# Designing a minibinder against a divalent cation tolerance protein

How can a small helical protein grip a surface that mixes aromatic rings, acidic side chains and exposed backbone? Rings favor close nonpolar contact, while polar groups need partners to replace the water they lose. This is the problem posed by a site on the periplasmic divalent cation tolerance protein of Phormidesmis priestleyi.

Target sequence: MNESNLESNLNNERASSAYCIVMTTASTEAEADKIAAALVEAQLAACVNSFAIKSVYTWQGSLQREAEWQLVIKTRCDCFEAVSTKICSLHSYETPEVIALPIQAGAADYLSWLGAQVLAS

Starting binder, 92 residues: SRAEELVEEIVEKMEEKGVKAKLIAQLALAMEKLIVAPSMEEFRRLAKKLGKLDEELARRLREKMKGFESDDPEEQREMAEELLEIVKEALQ

Predicted starting complex, target first:
């Protein structure tokens, strides 16, 4: 029985999940750009994608349909708290969406590049 | 309460000015947190949030807070109301 091979496989899976996509939304394109730039400049994200979305939600008992901007933030999972803190400090919303999704798999060269860009501790 | 009435009036004025509903809801949440547990930290948070929308308003709020320091809950509630009055006036 080779416990070393099993532990190596489990560690590889955890290393593969060391990278995360953090999702947040912004009220305007300008706000999205400000948040994205701040994260990249602080080396808390390797790249931030953003695009226009339509959000549906309830406010004061009425259904709302509004344009927003979705941010897709590529970073290390262990940076989540720092990323979340930075987003909340910049965000016009009192309780912005800030959620993380682990990257289950990625091309090795891409993940290596991602890690090299995220240097904040 | 007076603070709750102020928040409702502020929300109504933002709606009248066509502010996006999600932004109104988020600002209302910030104001409700401020009136439930007033503190210097919450006063500064509100000013910062509003400053992203209107820098002059944020400056007026910070000027009102200048030098304020009190552990008295009644004085903290009074400051919260004064700040909300400034916000309401700015939406005229």
């Amino acid at each position: 029985m080779n416990e070393s091979n099993l532990e190596s496989n489990l560690n590889n899976e955890r290393a593969s999940s060391a990278y995360c996509i953090v999702m947040t939304t912004a009220s305007t394109e300008a706000e999205a750009d400000k948040i994205a730039a701040a994260l990249v400049e602080a080396q808390l994200a390797a790249c931030v994608n953003s695009f226009a979305i339509k959000s549906v939600y309830t406010w004061q008992g009425s259904l709302q349909r509004e344009a927003e901007w979705q941010l897709v933030i590529k970073t290390r999972c262990d940076c989540f708290e720092a990323v979340s803190t930075k987003i909340c400090s910049l965000h016009s919303y009192e309780t912005p969406e800030v959620i993380a999704l682990p990257i289950q798999a990625g091309a090795a060269d891409y993940l290596s590049w991602l890690g090299a860009q995220v240097l904040a501790s | 309460s007076r603070a709750e009435e102020l928040v409702e009036e502020i929300v109504e004025k933002m709606e009248e000015k066509g502010v996006k509903a999600k932004l109104i809801a988020q600002l209302a949440l910030a104001m409700e947190k401020l009136i439930v547990a007033p503190s210097m930290e919450e006063f500064r948070r509100l000013a910062k949030k509003l400053g992203k929308l209107d820098e002059e308003l944020a400056r007026r709020l910070r000027e009102k807070m200048k030098g304020f320091e009190s552990d008295d809950p009644e004085e903290q509630r009074e400051m919260a109301e004064e700040l909300l009055e400034i916000v309401k006036e700015a939406l005229q």

All structures and binding outcomes here are predicted by computer, not measured. Each variant is made from the best design so far and compared with it, and every mutation is in the binder.

## The strands around target Trp59 and Glu66

True or false: with alanine 25 to threonine and alanine 28 to leucine, is predicted binding no longer as good?

Result: True, it declines. On the binder's second helix, Ala25 rests against target Trp59 and Ala28 grazes it. The variant has no reliable pose, perhaps because larger side chains crowd the ring.

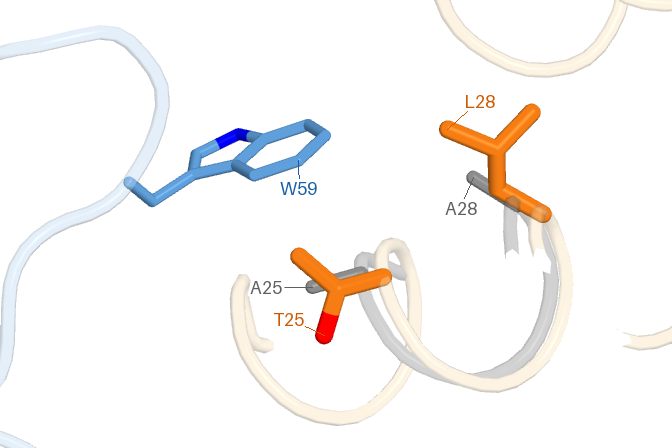
Alanine 25 to threonine and alanine 28 to leucine near target Trp59, with old side chains gray, new ones orange and target residues blue. The close-ups each come from a single predicted structure, whose polar contacts are dashed; the text goes by what most predictions agree on, which may be fewer bonds.

Do valine 11 to methionine, glutamate 15 to histidine, lysine 22 to glutamate and arginine 45 to histidine improve predicted recognition?

Result: No, it worsens, and placement becomes uncertain. Binder positions 11 and 15 only skim the target, but Lys22 and Arg45 form salt bridges to target Glu68 and Glu94. Removing those positive charges is the likelier cause.

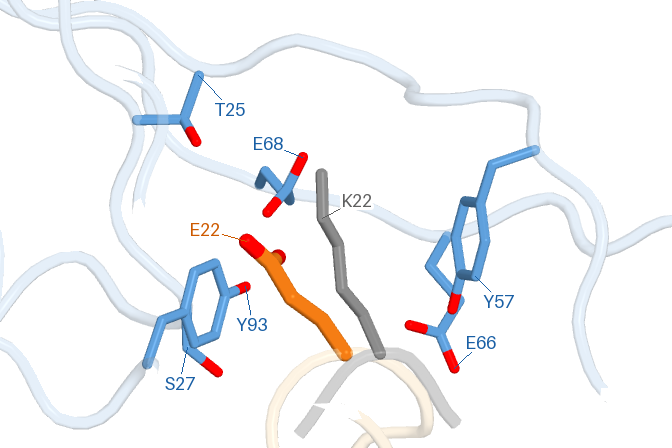
Lysine 22 to glutamate, laid onto the earlier pose, near target Tyr57, Glu66, Glu68 and Tyr93.

Is complex formation favored or disfavored by lysine 20 to leucine and lysine 33 to histidine?

Result: Disfavored in the prediction, with no dependable pose. The binder's loop residue Lys20 hydrogen-bonds to the backbone of target Ser27, and Lys33 pairs with target Glu94. Leucine's side chain cannot hydrogen-bond, and histidine is shorter and mostly uncharged.

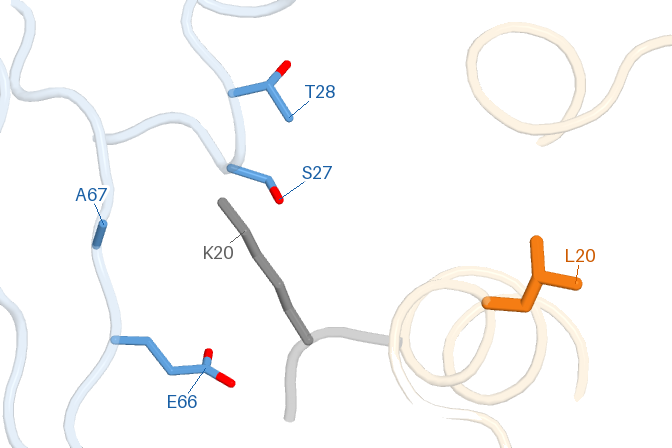
Lysine 20 to leucine, laid onto the earlier pose, near target Ser27 and Glu66.

If you tried valine 11 to methionine and alanine 30 to serine, what would you anticipate?

Result: A predicted decline, without a settled pose. Binder Val11 brushes target Trp59 and Gln60, while Ala30 lies against target Glu94. These modest contacts do not clearly explain the loss.

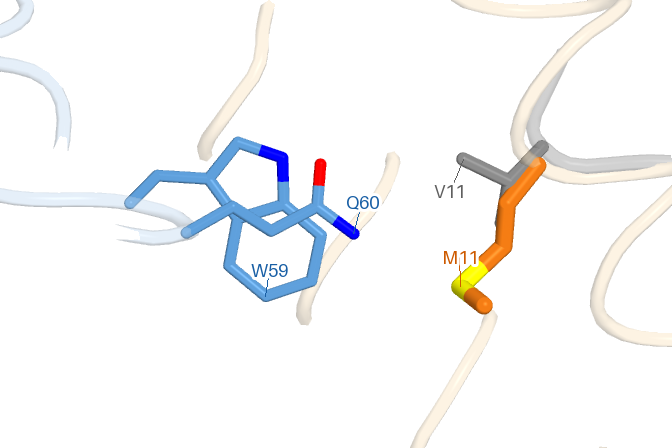
Valine 11 to methionine near target Trp59 and Gln60.

Which tag fits glutamate 15 to glutamine with alanine 25 to valine: better, worse or tie?

Result: Worse, by prediction, and the pose is again unresolved. Binder Glu15 hardly meets the target, so suspicion falls on position 25. Branched valine suits helices less than alanine and needs more room beside target Trp59.

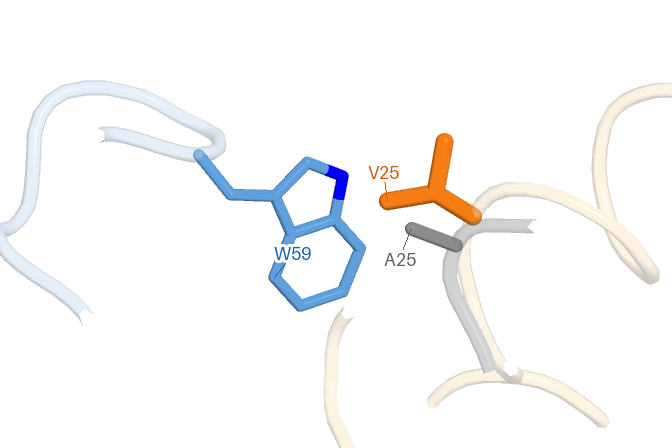
Alanine 25 to valine beside target Trp59.

## The edges of the site, target Gln60 and Leu90

True or false: does the variant with alanine 21 to proline and lysine 52 to methionine bind less tightly?

Result: False; it is predicted to bind more tightly, and both mutations are kept. Binder Pro21 gives up a backbone hydrogen bond to target Glu66, but may steady the start of the second helix. On the third helix, Met52 loses lysine's hydrogen bonds yet still lies against target Leu90, His91 and Ser92, without a charge to bury.

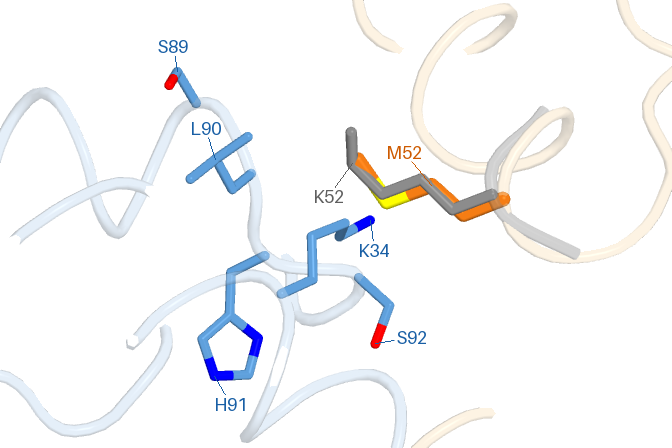
Lysine 52 to methionine near target Leu90, His91 and Ser92.

True or false: with lysine 22 to arginine and isoleucine 24 to glutamine, is predicted binding no longer as good?

Result: False; it improves, and both carry forward. Binder Arg22 preserves the salt bridge to target Glu68 and the backbone hydrogen bonds to target Tyr57 and Glu66. Where Ile24 only grazed target Trp59, Gln24 contacts it and forms a hydrogen bond, a plausible source of the gain.

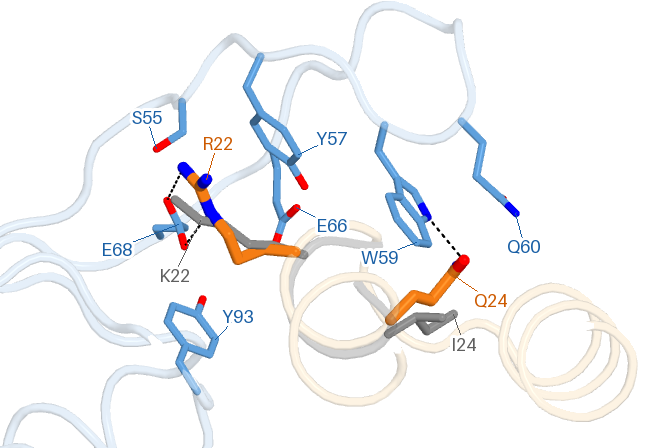
Lysine 22 to arginine and isoleucine 24 to glutamine near target Tyr57, Trp59, Glu66 and Glu68.

Do glutamate 15 to lysine and proline 38 to glutamate improve predicted recognition?

Result: Yes, and both are kept. Lys15 reaches from the binder's first helix to hydrogen-bond with target Gln60, where glutamate had no lasting contact. Loop position 38 stays clear of the target, so any contribution is probably indirect.

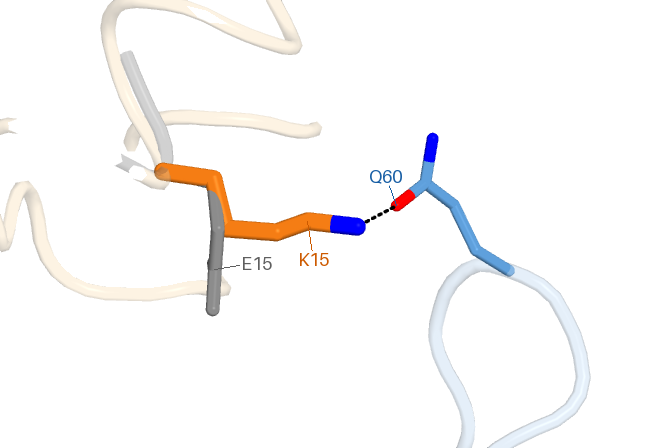
Glutamate 15 to lysine near target Gln60.

Is complex formation favored or disfavored by arginine 22 to lysine, leucine 23 to arginine, glutamine 24 to isoleucine and alanine 30 to leucine?

Result: Disfavored, in the model. Binder Lys22 keeps its salt bridge, but Ile24 loses the hydrogen bond to target Trp59. Arg23 lacks leucine's close fit against target Ser92 and Tyr93, and Leu30 adds only glancing contact.

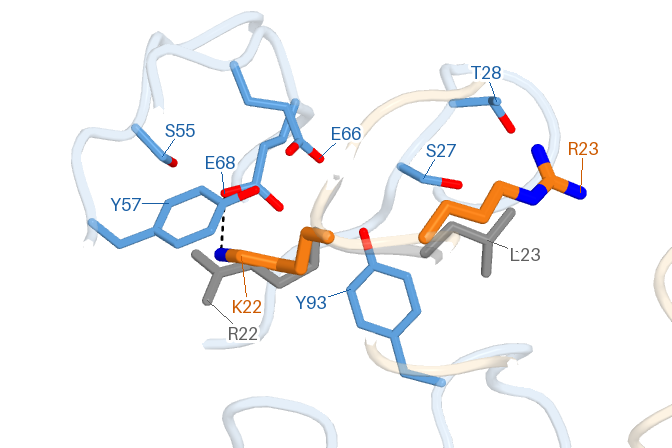
Arginine 22 to lysine and leucine 23 to arginine near target Tyr57, Glu68 and Tyr93.

If you tried alanine 28 to asparagine and leucine 46 to histidine, what would you anticipate?

Result: Essentially no predicted change, so neither is kept. Binder Asn28 meets target Trp59 more fully and His46 hydrogen-bonds to target Glu94, but binder Arg45 loses its salt bridge there. Gains and losses may cancel.

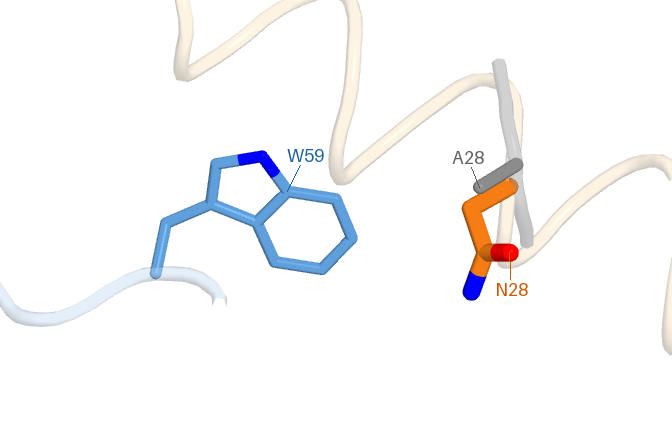
Alanine 28 to asparagine beside target Trp59.

## The loop around target Tyr93 and Glu94

Which tag fits alanine 25 to tyrosine with alanine 30 to tyrosine: better, worse or tie?

Result: Far worse in the prediction, with no credible pose. These binder alanines face target Trp59 and Glu94, respectively, and large rings probably hold the helix away from the surface.

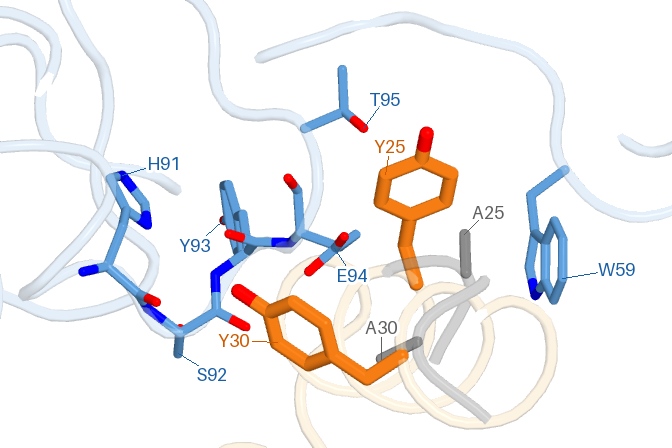
Alanine 25 to tyrosine and alanine 30 to tyrosine, laid onto the earlier pose, near target Trp59 and Glu94.

True or false: does the variant with leucine 29 to glutamate and lysine 49 to glutamate bind less tightly?

Result: True, predicted binding is much weaker and placement uncertain. Both binder residues contact target Glu94, so the new acids probably repel it. Glutamate also cannot donate the hydrogen bonds that Lys49 offers the backbone of target His91 and Tyr93.

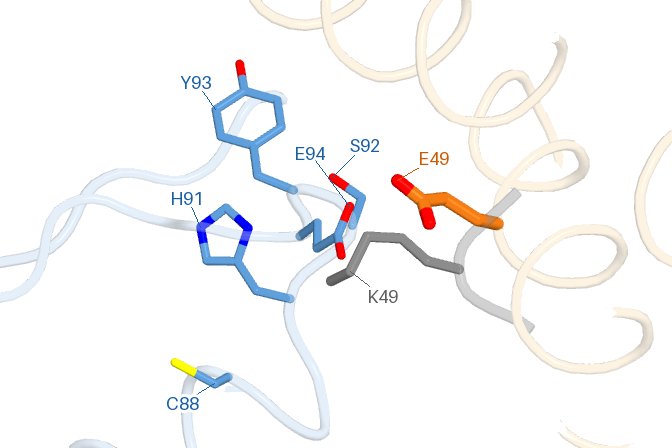
Lysine 49 to glutamate near target His91, Tyr93 and Glu94.

True or false: with proline 21 to glutamate and lysine 49 to tyrosine, is predicted binding no longer as good?

Result: True, it falls sharply, and no clear pose emerges. Binder Glu21 would put an acid where proline touches target Glu66. Tyr49 replaces a flexible, charged donor to the target loop with a rigid ring. Either could be responsible.

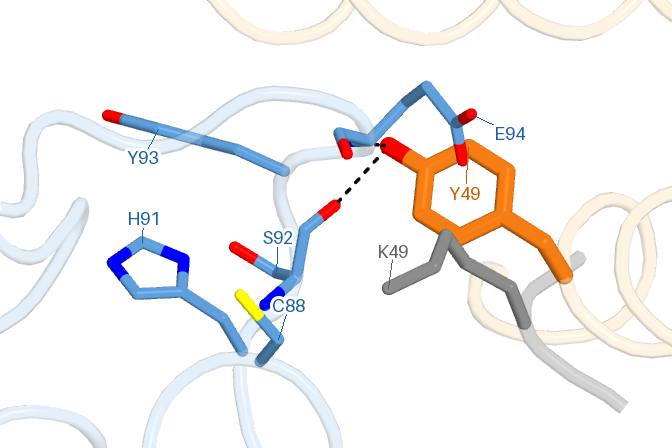
Lysine 49 to tyrosine near target His91, Tyr93 and Glu94.

Do leucine 23 to methionine, alanine 25 to serine, arginine 45 to glutamine and leucine 46 to arginine improve predicted recognition?

Result: No, it worsens. Binder Met23 and Ser25 keep their predecessors' contacts, and the salt bridge to target Glu94 moves from position 45 to 46. Binder Pro21 loses contact with target Glu66, and Lys49 trades a backbone partner, target Tyr93 for Cys88. No single cause stands out.

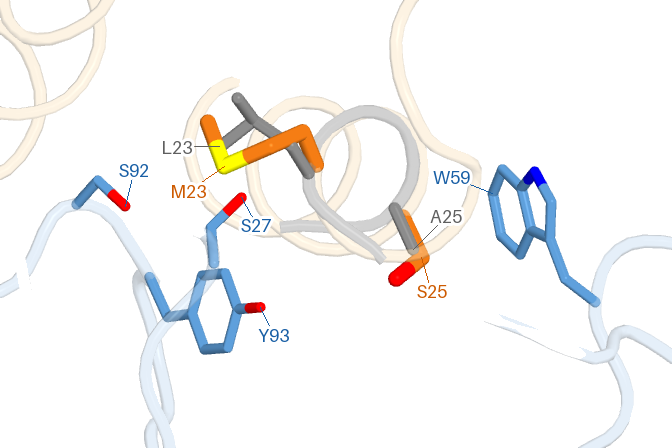
Leucine 23 to methionine and alanine 25 to serine near target Trp59, Ser92 and Tyr93.

Is complex formation favored or disfavored by lysine 15 to glutamine and leucine 23 to phenylalanine?

Result: Strongly disfavored, by prediction. Binder Gln15 loses the hydrogen bond to target Gln60. Phe23 still meets target Ser92 but no longer Tyr93, suggesting that a flat ring fits less well than an aliphatic chain.

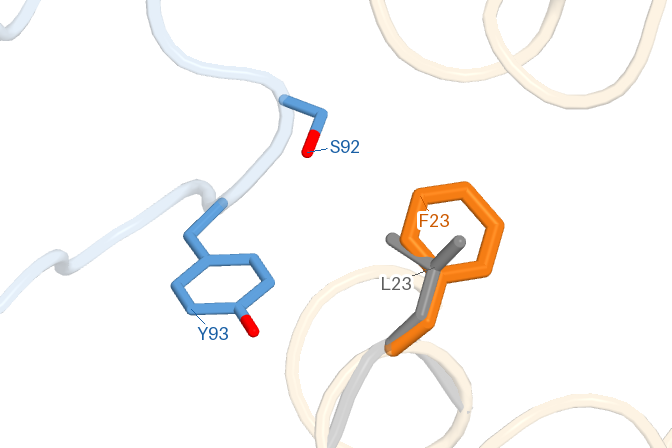
Leucine 23 to phenylalanine near target Ser92 and Tyr93.

If you tried leucine 23 to methionine, leucine 27 to threonine, lysine 33 to arginine and lysine 49 to arginine, what would you anticipate?

Result: A predicted improvement, and all four are kept. Binder Met23 and Arg33 preserve existing contacts, while Thr27 stays off the target. Arg49 hydrogen-bonds to the backbone of target Cys88 and His91, rather than His91 and Tyr93, and adds a salt bridge to Glu94. Its broad, charged tip may explain the gain, though it is not tested alone.

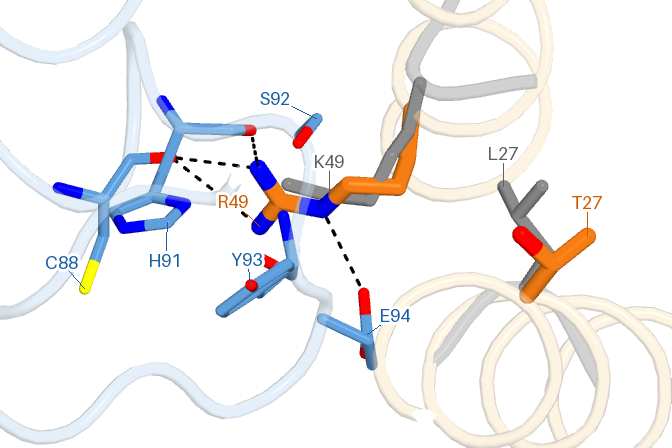
Lysine 49 to arginine and leucine 27 to threonine, with target Cys88, His91 and Glu94.

Which tag fits arginine 33 to tyrosine with methionine 52 to tryptophan: better, worse or tie?

Result: Far worse, as computed. Binder Tyr33 touches target Glu94 but cannot form a salt bridge. Trp52 keeps contact with target Ser92 and loses His91, perhaps being too rigid to follow the loop.

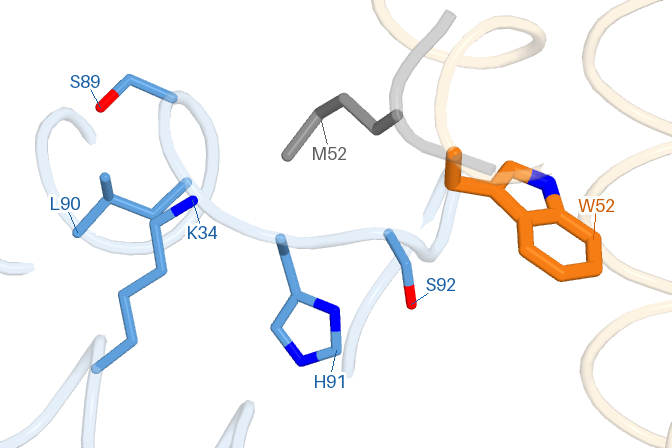
Methionine 52 to tryptophan near target His91 and Ser92.

True or false: does the variant with leucine 29 to threonine and arginine 45 to lysine bind less tightly?

Result: True, much less tightly in the prediction. Binder Thr29 still touches target Glu94, but offers less nonpolar surface. Lys45 keeps its charge yet loses the salt bridge, so reach and geometry may matter too.

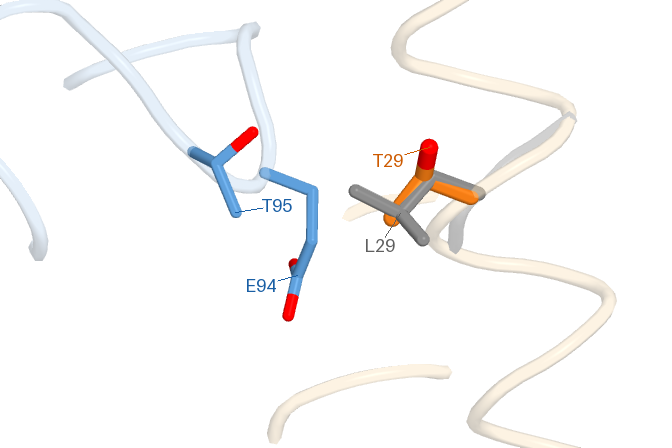
Leucine 29 to threonine near target Glu94 and Thr95.

True or false: with arginine 22 to leucine and leucine 29 to phenylalanine, is predicted binding no longer as good?

Result: True, it drops steeply, leaving no trustworthy pose. Binder Leu22 cannot replace arginine's salt bridge to target Glu68, and Phe29 may crowd target Glu94.

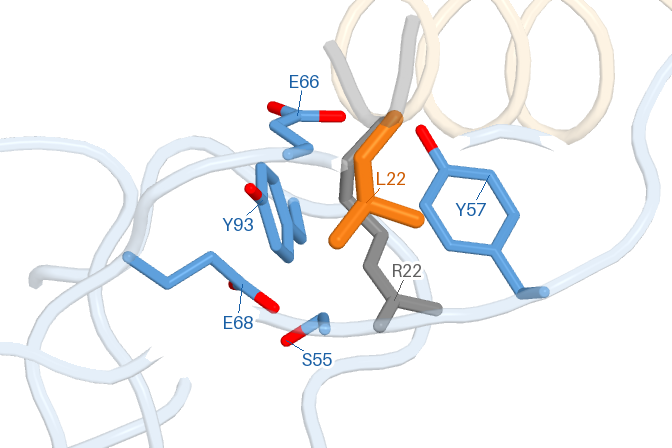
Arginine 22 to leucine near target Tyr57, Glu68 and Tyr93.

## The whole interface

The best design overall is the variant that introduces Met23, Thr27, Arg33 and Arg49, retaining Lys15, Pro21, Arg22, Gln24, Glu38 and Met52. It is predicted to bind far better than the start, with a confidently modelled interface.

Final sequence: SRAEELVEEIVEKMKEKGVKPRMQAQTALAMERLIVAESMEEFRRLAKRLGMLDEELARRLREKMKGFESDDPEEQREMAEELLEIVKEALQ

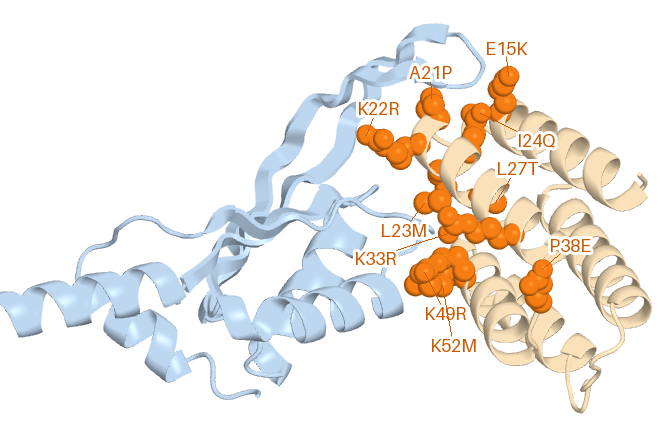
The final complex, with the target pale blue, the binder pale orange and side chains that differ from the start as orange spheres.

Because mutations come in groups, individual preferences are inferences. The predictions favor positive charge facing the target's acids: binder Arg22 at Glu68, and binder Arg33, Arg45 and Arg49 around Glu94. They also favor hydrogen-bonding partners: binder Lys15 for Gln60, Gln24 for Trp59, and Lys20, Gln26 and Arg49 for exposed target backbone.

Between these polar anchors, the favored binder has proline at 21, small alanines at 25 and 30, leucine at 29, and flexible nonpolar chains at 23 and 52 against the target loop. The predictions argue against acids near target Glu66, Glu68 or Glu94, against removing the positive charges that pair with Glu68 and Glu94, and against bulky rings in these close-fitting positions.